User: Which surface of the target, an ArsR family transcriptional regulator from Cryobacterium, does this 71-residue minibinder cover?

Target: MVRLMARRSGAGIVRFLVLRGAMTIDEIATSTRASERTVRRHLEGLKDCNLVDELANSDSPDASRFVANNRIIAAAAAGHVDFVLGR

Starting binder: MSREEREAREAERKVRDLVRRIEEAAPRLGEEEVEELYDLVVIVAKALLPSASEERAEELVERFAEEVRAQ

Backbone model:
């Protein structure tokens, strides 16, 4: 969480997904001003860390939406606060 | 009460606790550090209260901060 949040595009993606809800790659790319290739790379990493899940669209794979894992993100963000404060 | 109401109360309690801890540490922190910590608390609030809008989550965190400072 901390390392991914410290990365420029990765932290921005998590923030948008938490604050705005599930988004397609196109919506994320527009909001973060990053290419779709870059967004896909970050989303793969976020999925591997269980911070994000993919809501597949079997009819239109490019229309898949990605959603934040709220409980995992909340725990990681609260843990970062605790780390900075020394507890 | 419903499960959703119980979860909302627990979420608010957690957010309040984080705010209190930040305010207790604030005199020893830089302004940018405090801002970064509050940005994280807004993320926690929105993640634990997903039906709330981003604006609502920000307002909630600010209200808790005002309450803590008034103590």
């Amino acid at each position: 969480m901390v390392r991914l949040m410290a990365r420029r595009s990765g932290a921005g993606i998590v923030r948008f997904l938490v604050l705005r809800g599930a988004m397609t790659i196109d919506e994320i790319a527009t909001s973060t001003r990053a290419s779709e290739r870059t967004v896909r790379r970050h989303l793969e990493g976020l999925k591997d860390c269980n911070l994000v899940d993919e809501l597949a669209n079997s009819d239109s794979p490019d229309a898949s939406r990605f959603v934040a894992n709220n409980r995992i993100i909340a725990a990681a963000a609260a843990g970062h606060v605790d780390f900075v404060l020394g507890r | 009460m419903s499960r959703e109401e119980r979860e909302a109360r627990e979420a608010e309690r957690k957010v309040r606790d984080l705010v209190r801890r930040i305010e207790e540490a604030a005199p020893r922190l830089g302004e940018e550090e405090v801002e970064e910590l509050y940005d994280l608390v807004v993320i926690v609030a929105k993640a634990l209260l997903p039906s709330a809008s981003e604006e609502r989550a920000e307002e909630l965190v600010e209200r808790f901060a005002e309450e803590v400072r008034a103590q």

Model: It covers a mostly helical, largely nonpolar surface, including the target's Val18 and Leu19 and a stretch from Asn70 to Leu85. The binder's second helix supplies most of the contacts, with help from the first and third. All structures and binding effects here come from computation, not measurement. Each candidate is compared with the template, meaning the best design so far.

User: Should the binder replacement Arg21→Lys go into affinity maturation?

Model: Yes; it is predicted to boost binding, and it joins the template. In the first helix, arginine and lysine both form a salt bridge with the target's Asp82. Lysine offers the same charge with a smaller end group, but the unchanged pairing does not explain the gain.

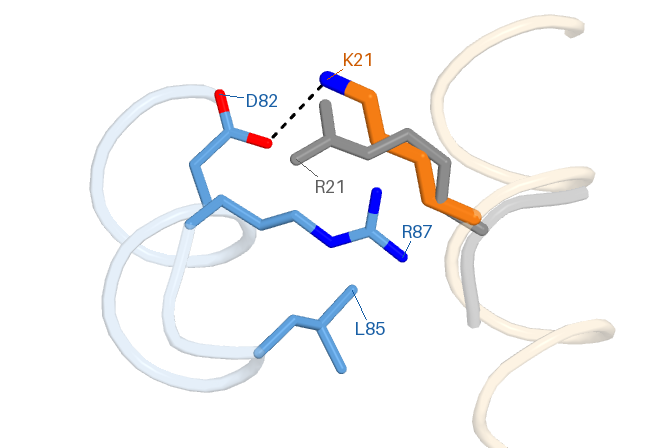
Arg21→Lys near the target's Asp82, Leu85 and Arg87, with the old side chain gray, the new one orange and target residues blue. Throughout, dashed lines are the polar contacts of just the one model drawn; a bond that most other predictions lack is treated as absent in the text.

User: Evaluate the effect of Leu18→Ile on affinity.

Model: Predicted affinity decreases sharply, so Leu18 stays. Either side chain reaches from the first helix to the target's Ala78 and Val81. With isoleucine, however, the binder's Val44 loses the target's Ala78, and its Ala47 loses the target's Ala74. Branching closer to the backbone may disturb how the neighboring helix sits.

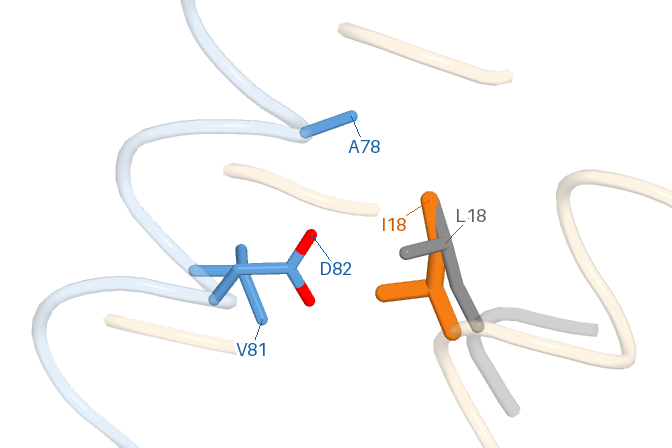
Leu18→Ile beside the target's Ala78, Val81 and Asp82.

User: Does the Asp39→Leu candidate lose affinity for the target?

Model: Yes, affinity is predicted to fall, and the template keeps Asp39. This second-helix aspartate only grazes the target's Val2 and Arg15, and leucine just brushes Arg15. The replacement probably gives up a favorable charge near the arginine without burying enough nonpolar surface to compensate.

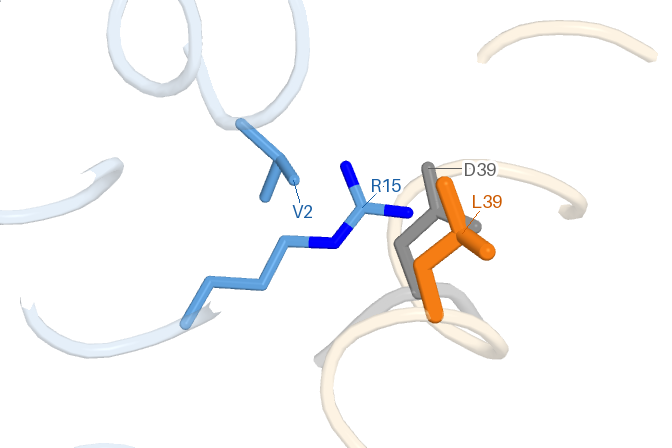
Asp39→Leu with the target's Val2 and Arg15.

User: Is Glu36→Asn deleterious to binding?

Model: No, it is predicted to be neutral, and it is not carried forward. Neither side chain at this second-helix position holds a lasting contact with the target. Elsewhere, the binder's Val44 gains the target's Ala74 while its Ile43 loses the target's Arg15, changes that may offset each other.

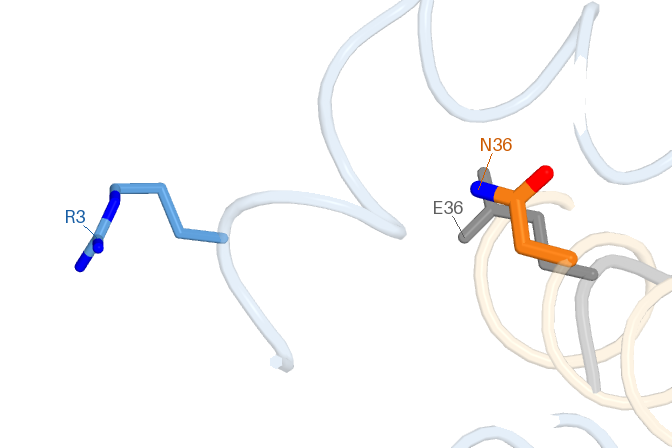
Glu36→Asn near the target's Arg3.

User: For Lys46→Tyr, indicate the direction of any change in binding.

Model: Downward: modelled binding deteriorates, so Lys46 remains. This second-helix lysine lies against the target's Val18 and Leu19, whereas tyrosine leaves them for Arg15. The binder's Glu54 also trades the target's Leu19 for a salt bridge with Arg15, among other shifts. Lysine's hydrocarbon stem seems useful here as a packing surface.

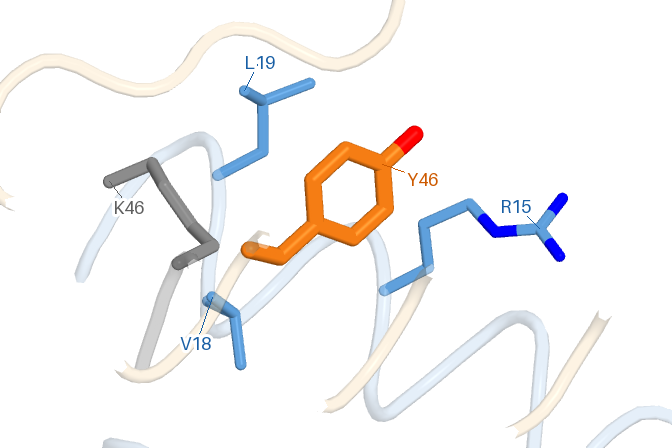
Lys46→Tyr with the target's Arg15, Val18 and Leu19.

User: Should Leu49→Trp go into affinity maturation?

Model: Yes; it is expected to strengthen binding, and Trp49 enters the template alongside Lys21. The position lies in a loop, where neither leucine nor tryptophan consistently touches the target. The larger ring might steady the binder itself, but the contacts offer no explanation.

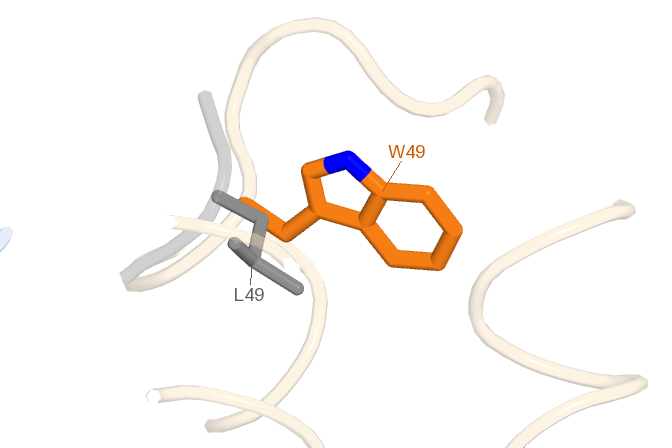
Leu49→Trp, with no target residue close enough to be drawn.

User: How does Lys46→Val affect affinity?

Model: Computed affinity decreases, and the template is unchanged. Valine retains lysine's contacts with the target's Val18 and Leu19. The binder even adds a backbone hydrogen bond from Ala47 to the target's Asn70 and a salt bridge from Glu58 to the target's Arg15, so the contacts do not account for the loss. Valine's shorter reach, missing charge or weaker preference for helices could be responsible.

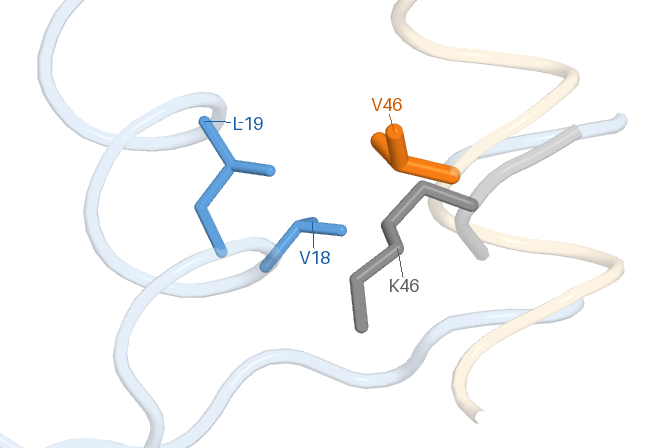
Lys46→Val beside the target's Val18 and Leu19.

User: With Trp49 now present, does Lys46→Tyr lose affinity?

Model: Yes, affinity is lost in the prediction, and lysine stays. Tyrosine now touches the target's Arg15 and Leu19 but still gives up Val18. A new backbone hydrogen bond from the binder's Ala47 to the target's Asn70 apparently cannot make up for the altered fit.

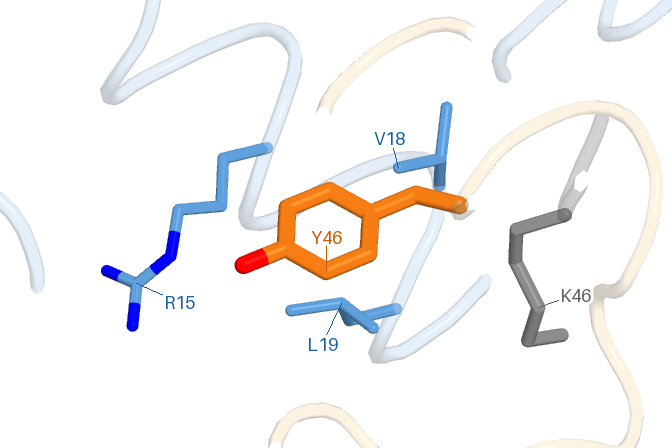
Lys46→Tyr near the target's Arg15, Val18 and Leu19.

User: Is Glu58→Pro deleterious to binding?

Model: Yes, it is predicted to be severely deleterious, so Glu58 is retained. Neither residue has a stable target contact, but the position is within the third helix. Proline lacks the backbone hydrogen needed for helical bonding and probably distorts that helix. Consistent with this, the binder's Glu54 parts from the target's Leu19, and its Ala47 from the target's Ala74.

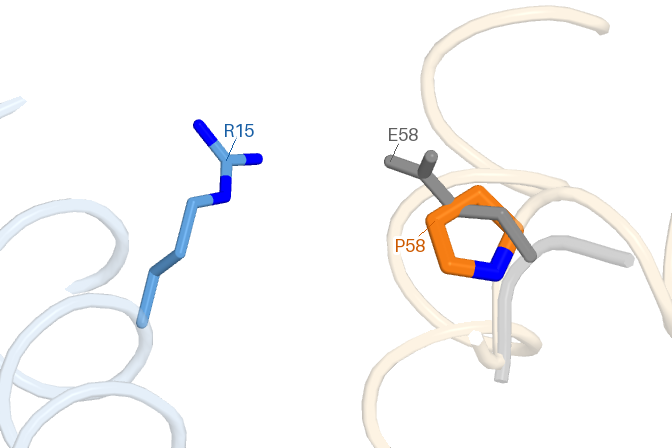
Glu58→Pro with the target's Arg15.

User: Which way, if any, does binding move with Val44→Trp?

Model: Steeply downward in the prediction, so Val44 stays. Valine fits from the second helix against the target's Ala77 and Ala78. With tryptophan, the binder cannot be placed reliably, leaving its new contacts unknown. Alanines let helices approach closely, and there is likely no room for a bulky ring.

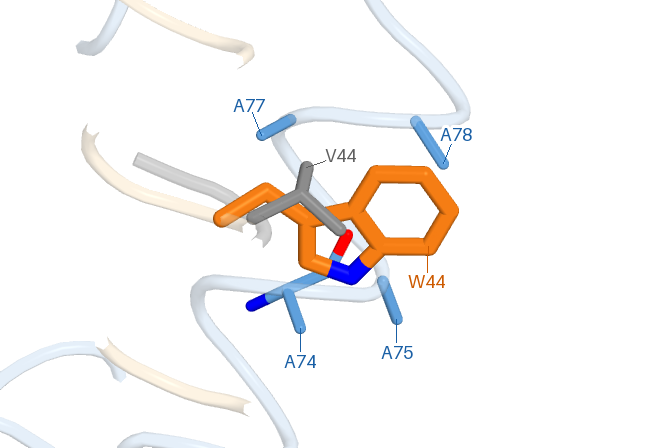
Val44→Trp with the target's Ala74, Ala75, Ala77 and Ala78.

User: Does Lys21→Asn belong in affinity maturation?

Model: Yes; it is predicted to improve binding, and the template now carries Asn21 and Trp49. Lysine's salt bridge to the target's Asp82 disappears, while asparagine rests against the target's loop residue Arg87 and hydrogen-bonds to it. The binder's Glu24 also gains a salt bridge to that arginine. Removing a positive charge may let Arg87 approach the first helix.

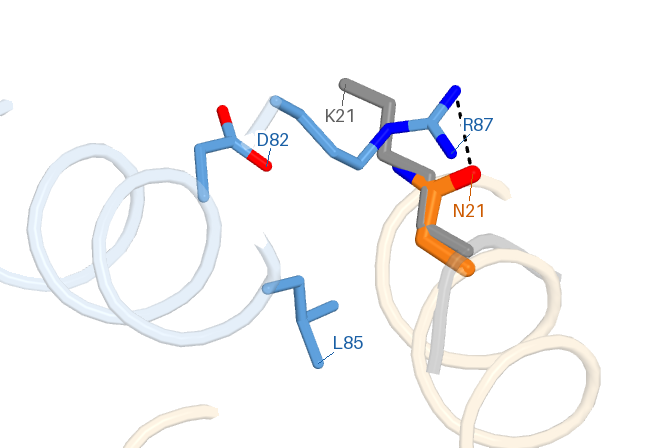
Lys21→Asn near the target's Asp82, Leu85 and Arg87.

User: Evaluate what Tyr38→Leu does to affinity.

Model: There is no discernible effect on predicted affinity, and Tyr38 remains. Neither residue at this second-helix site engages the target persistently. The binder's Arg28 gains a hydrogen bond to the backbone of the target's Leu85, while its Glu24 loses the bridge to the target's Arg87, possibly an even trade.

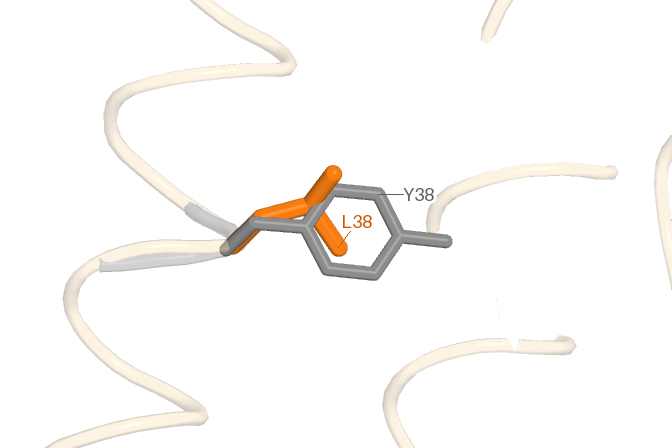
Tyr38→Leu, with no target residue near enough to show.

User: Does the Glu54→Asp candidate lose affinity?

Model: Yes, a large loss is predicted, and it is not adopted. Both third-helix residues touch the target's Leu19. Aspartate adds a salt bridge to the target's Arg15, as does the binder's Glu58, but the binder's Ile43 separates from the target's Val18. Holding the charge on a shorter side chain may pull the interface into a poorer fit, despite the added bridges.

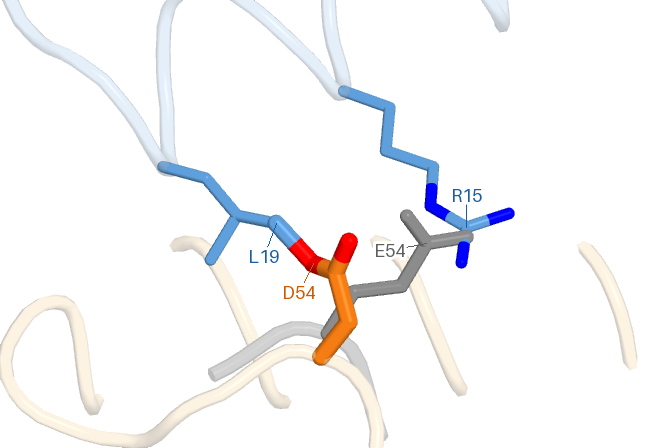
Glu54→Asp near the target's Arg15 and Leu19, with the old binder laid onto the new pose.

User: Is Leu18→Phe deleterious to binding?

Model: Yes, strongly so by the prediction, and leucine is kept. Phenylalanine preserves the contacts with the target's Ala78 and Val81 and reaches Asp82 too. However, the binder's Ile22 loses the target's Val81, and its Glu10 loses a salt bridge to the target's Arg71. As with isoleucine, a different nonpolar shape seems to unsettle the surrounding contacts.

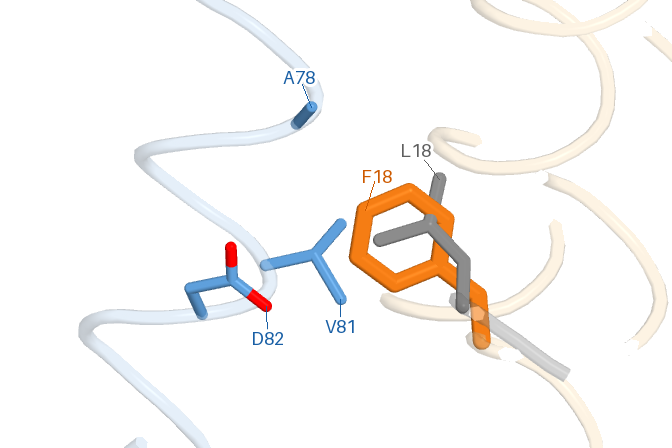
Leu18→Phe beside the target's Ala78, Val81 and Asp82.

User: On the template with Asn21 and Trp49, indicate the direction of any change for Lys46→Tyr.

Model: Downward: predicted binding weakens, and Lys46 stays. Tyrosine keeps the target's Leu19 but exchanges Val18 for Arg15, and the binder's Ile43 loses that valine as well. The binder gains a backbone hydrogen bond from Ala47 to the target's Asn70 and a salt bridge from Glu54 to the target's Arg15. In every setting, the rigid ring appears to fit this patch less well than flexible lysine.

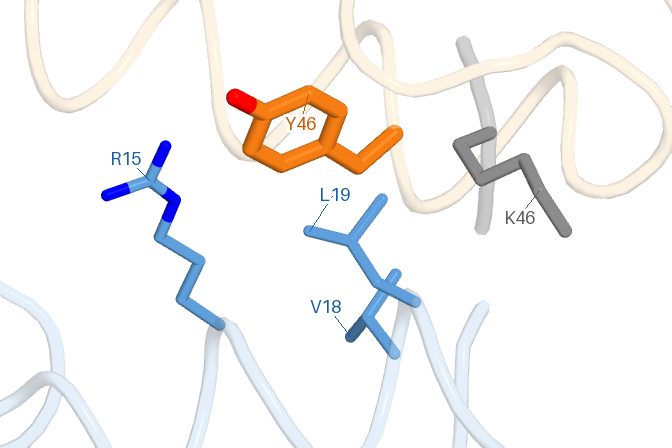
Lys46→Tyr alongside the target's Arg15, Val18 and Leu19.

User: Should Leu48→Arg go into affinity maturation?

Model: No; it is expected to undermine binding, so Leu48 remains. Both side chains reach from the second helix to the target's Ala74, but arginine brings a positive charge close to the target's Arg71. The binder's Glu10 loses its bridge to Arg71, although its Lys14 gains one to the target's Asp82. Repulsion between the arginines is a plausible cause.

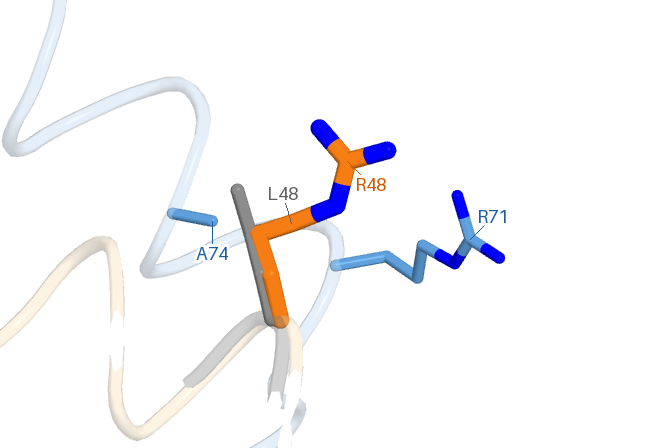
Leu48→Arg with the target's Arg71 and Ala74.

User: Evaluate the effect of Glu54→Asn on affinity.

Model: Predicted affinity increases, and Asn54 joins the template. Asparagine keeps glutamate's contact with the target's Leu19 and adds a hydrogen bond to its backbone. The binder's Ile43 also reaches that leucine, and its Glu32 and Glu36 form salt bridges with the target's Arg3. Since similarly sized aspartate fares so poorly, the benefit probably comes from the neutral amide, which can donate a hydrogen bond.

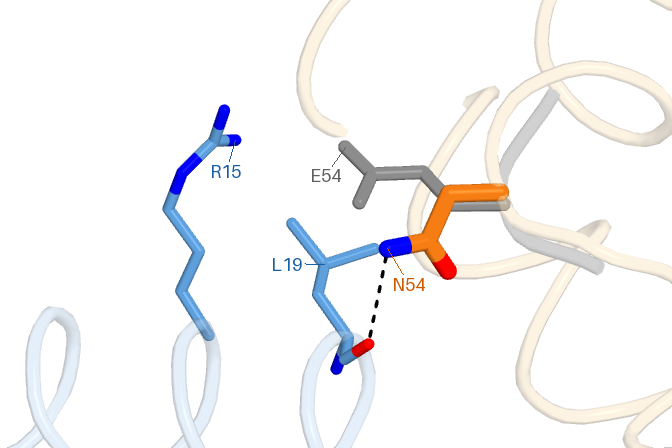
Glu54→Asn near the target's Arg15 and Leu19.

User: Which design is best overall?

Model: The one combining Arg21→Asn, Leu49→Trp and Glu54→Asn. It is predicted to bind far better than the starting design, and its interface is modelled with confidence.

Final binder: MSREEREAREAERKVRDLVRNIEEAAPRLGEEEVEELYDLVVIVAKALWPSASNERAEELVERFAEEVRAQ

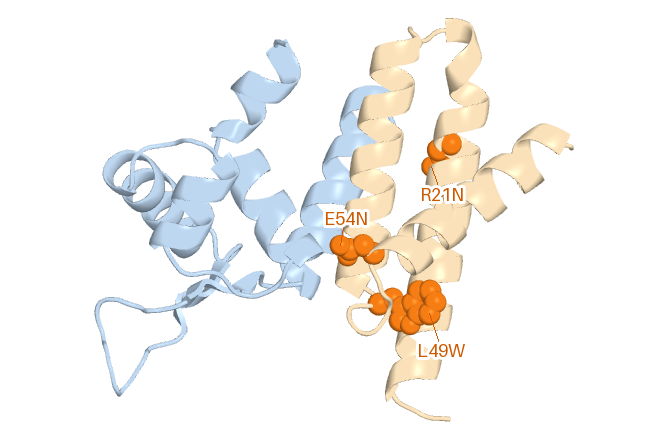
The whole final complex, with the target pale blue, the binder pale orange and side chains that differ from the start as orange spheres.

User: What does this target want from a binder?

Model: The predictions favor a closely fitted nonpolar center. The binder's Leu18, Ile22, Leu37, Leu40, Val44, Ala47 and Leu48 cover the target's helical face from Asn70 to Leu85, though only some of these are tested by replacement. Leucine is preferred at 18 and 48, and compact valine at 44. Nearby, the binder's Ile43 and Lys46 cover the target's Val18 and Leu19, with long, flexible lysine favored over valine or tyrosine.

Around that center, the predictions favor neutral amides: Asn21 facing the target's Arg87, and Asn54 facing the backbone of the target's Leu19. Binder glutamates pair with the target's Arg3, Arg71 and Arg87, although added salt bridges do not guarantee improvement. Tryptophan is favored at binder loop position 49 for reasons the contacts leave open.

In the binder, the predictions argue against isoleucine or phenylalanine at 18, leucine in place of Asp39, a bulky ring at 44, positive charge at 48, aspartate at 54 and proline within the third helix at 58.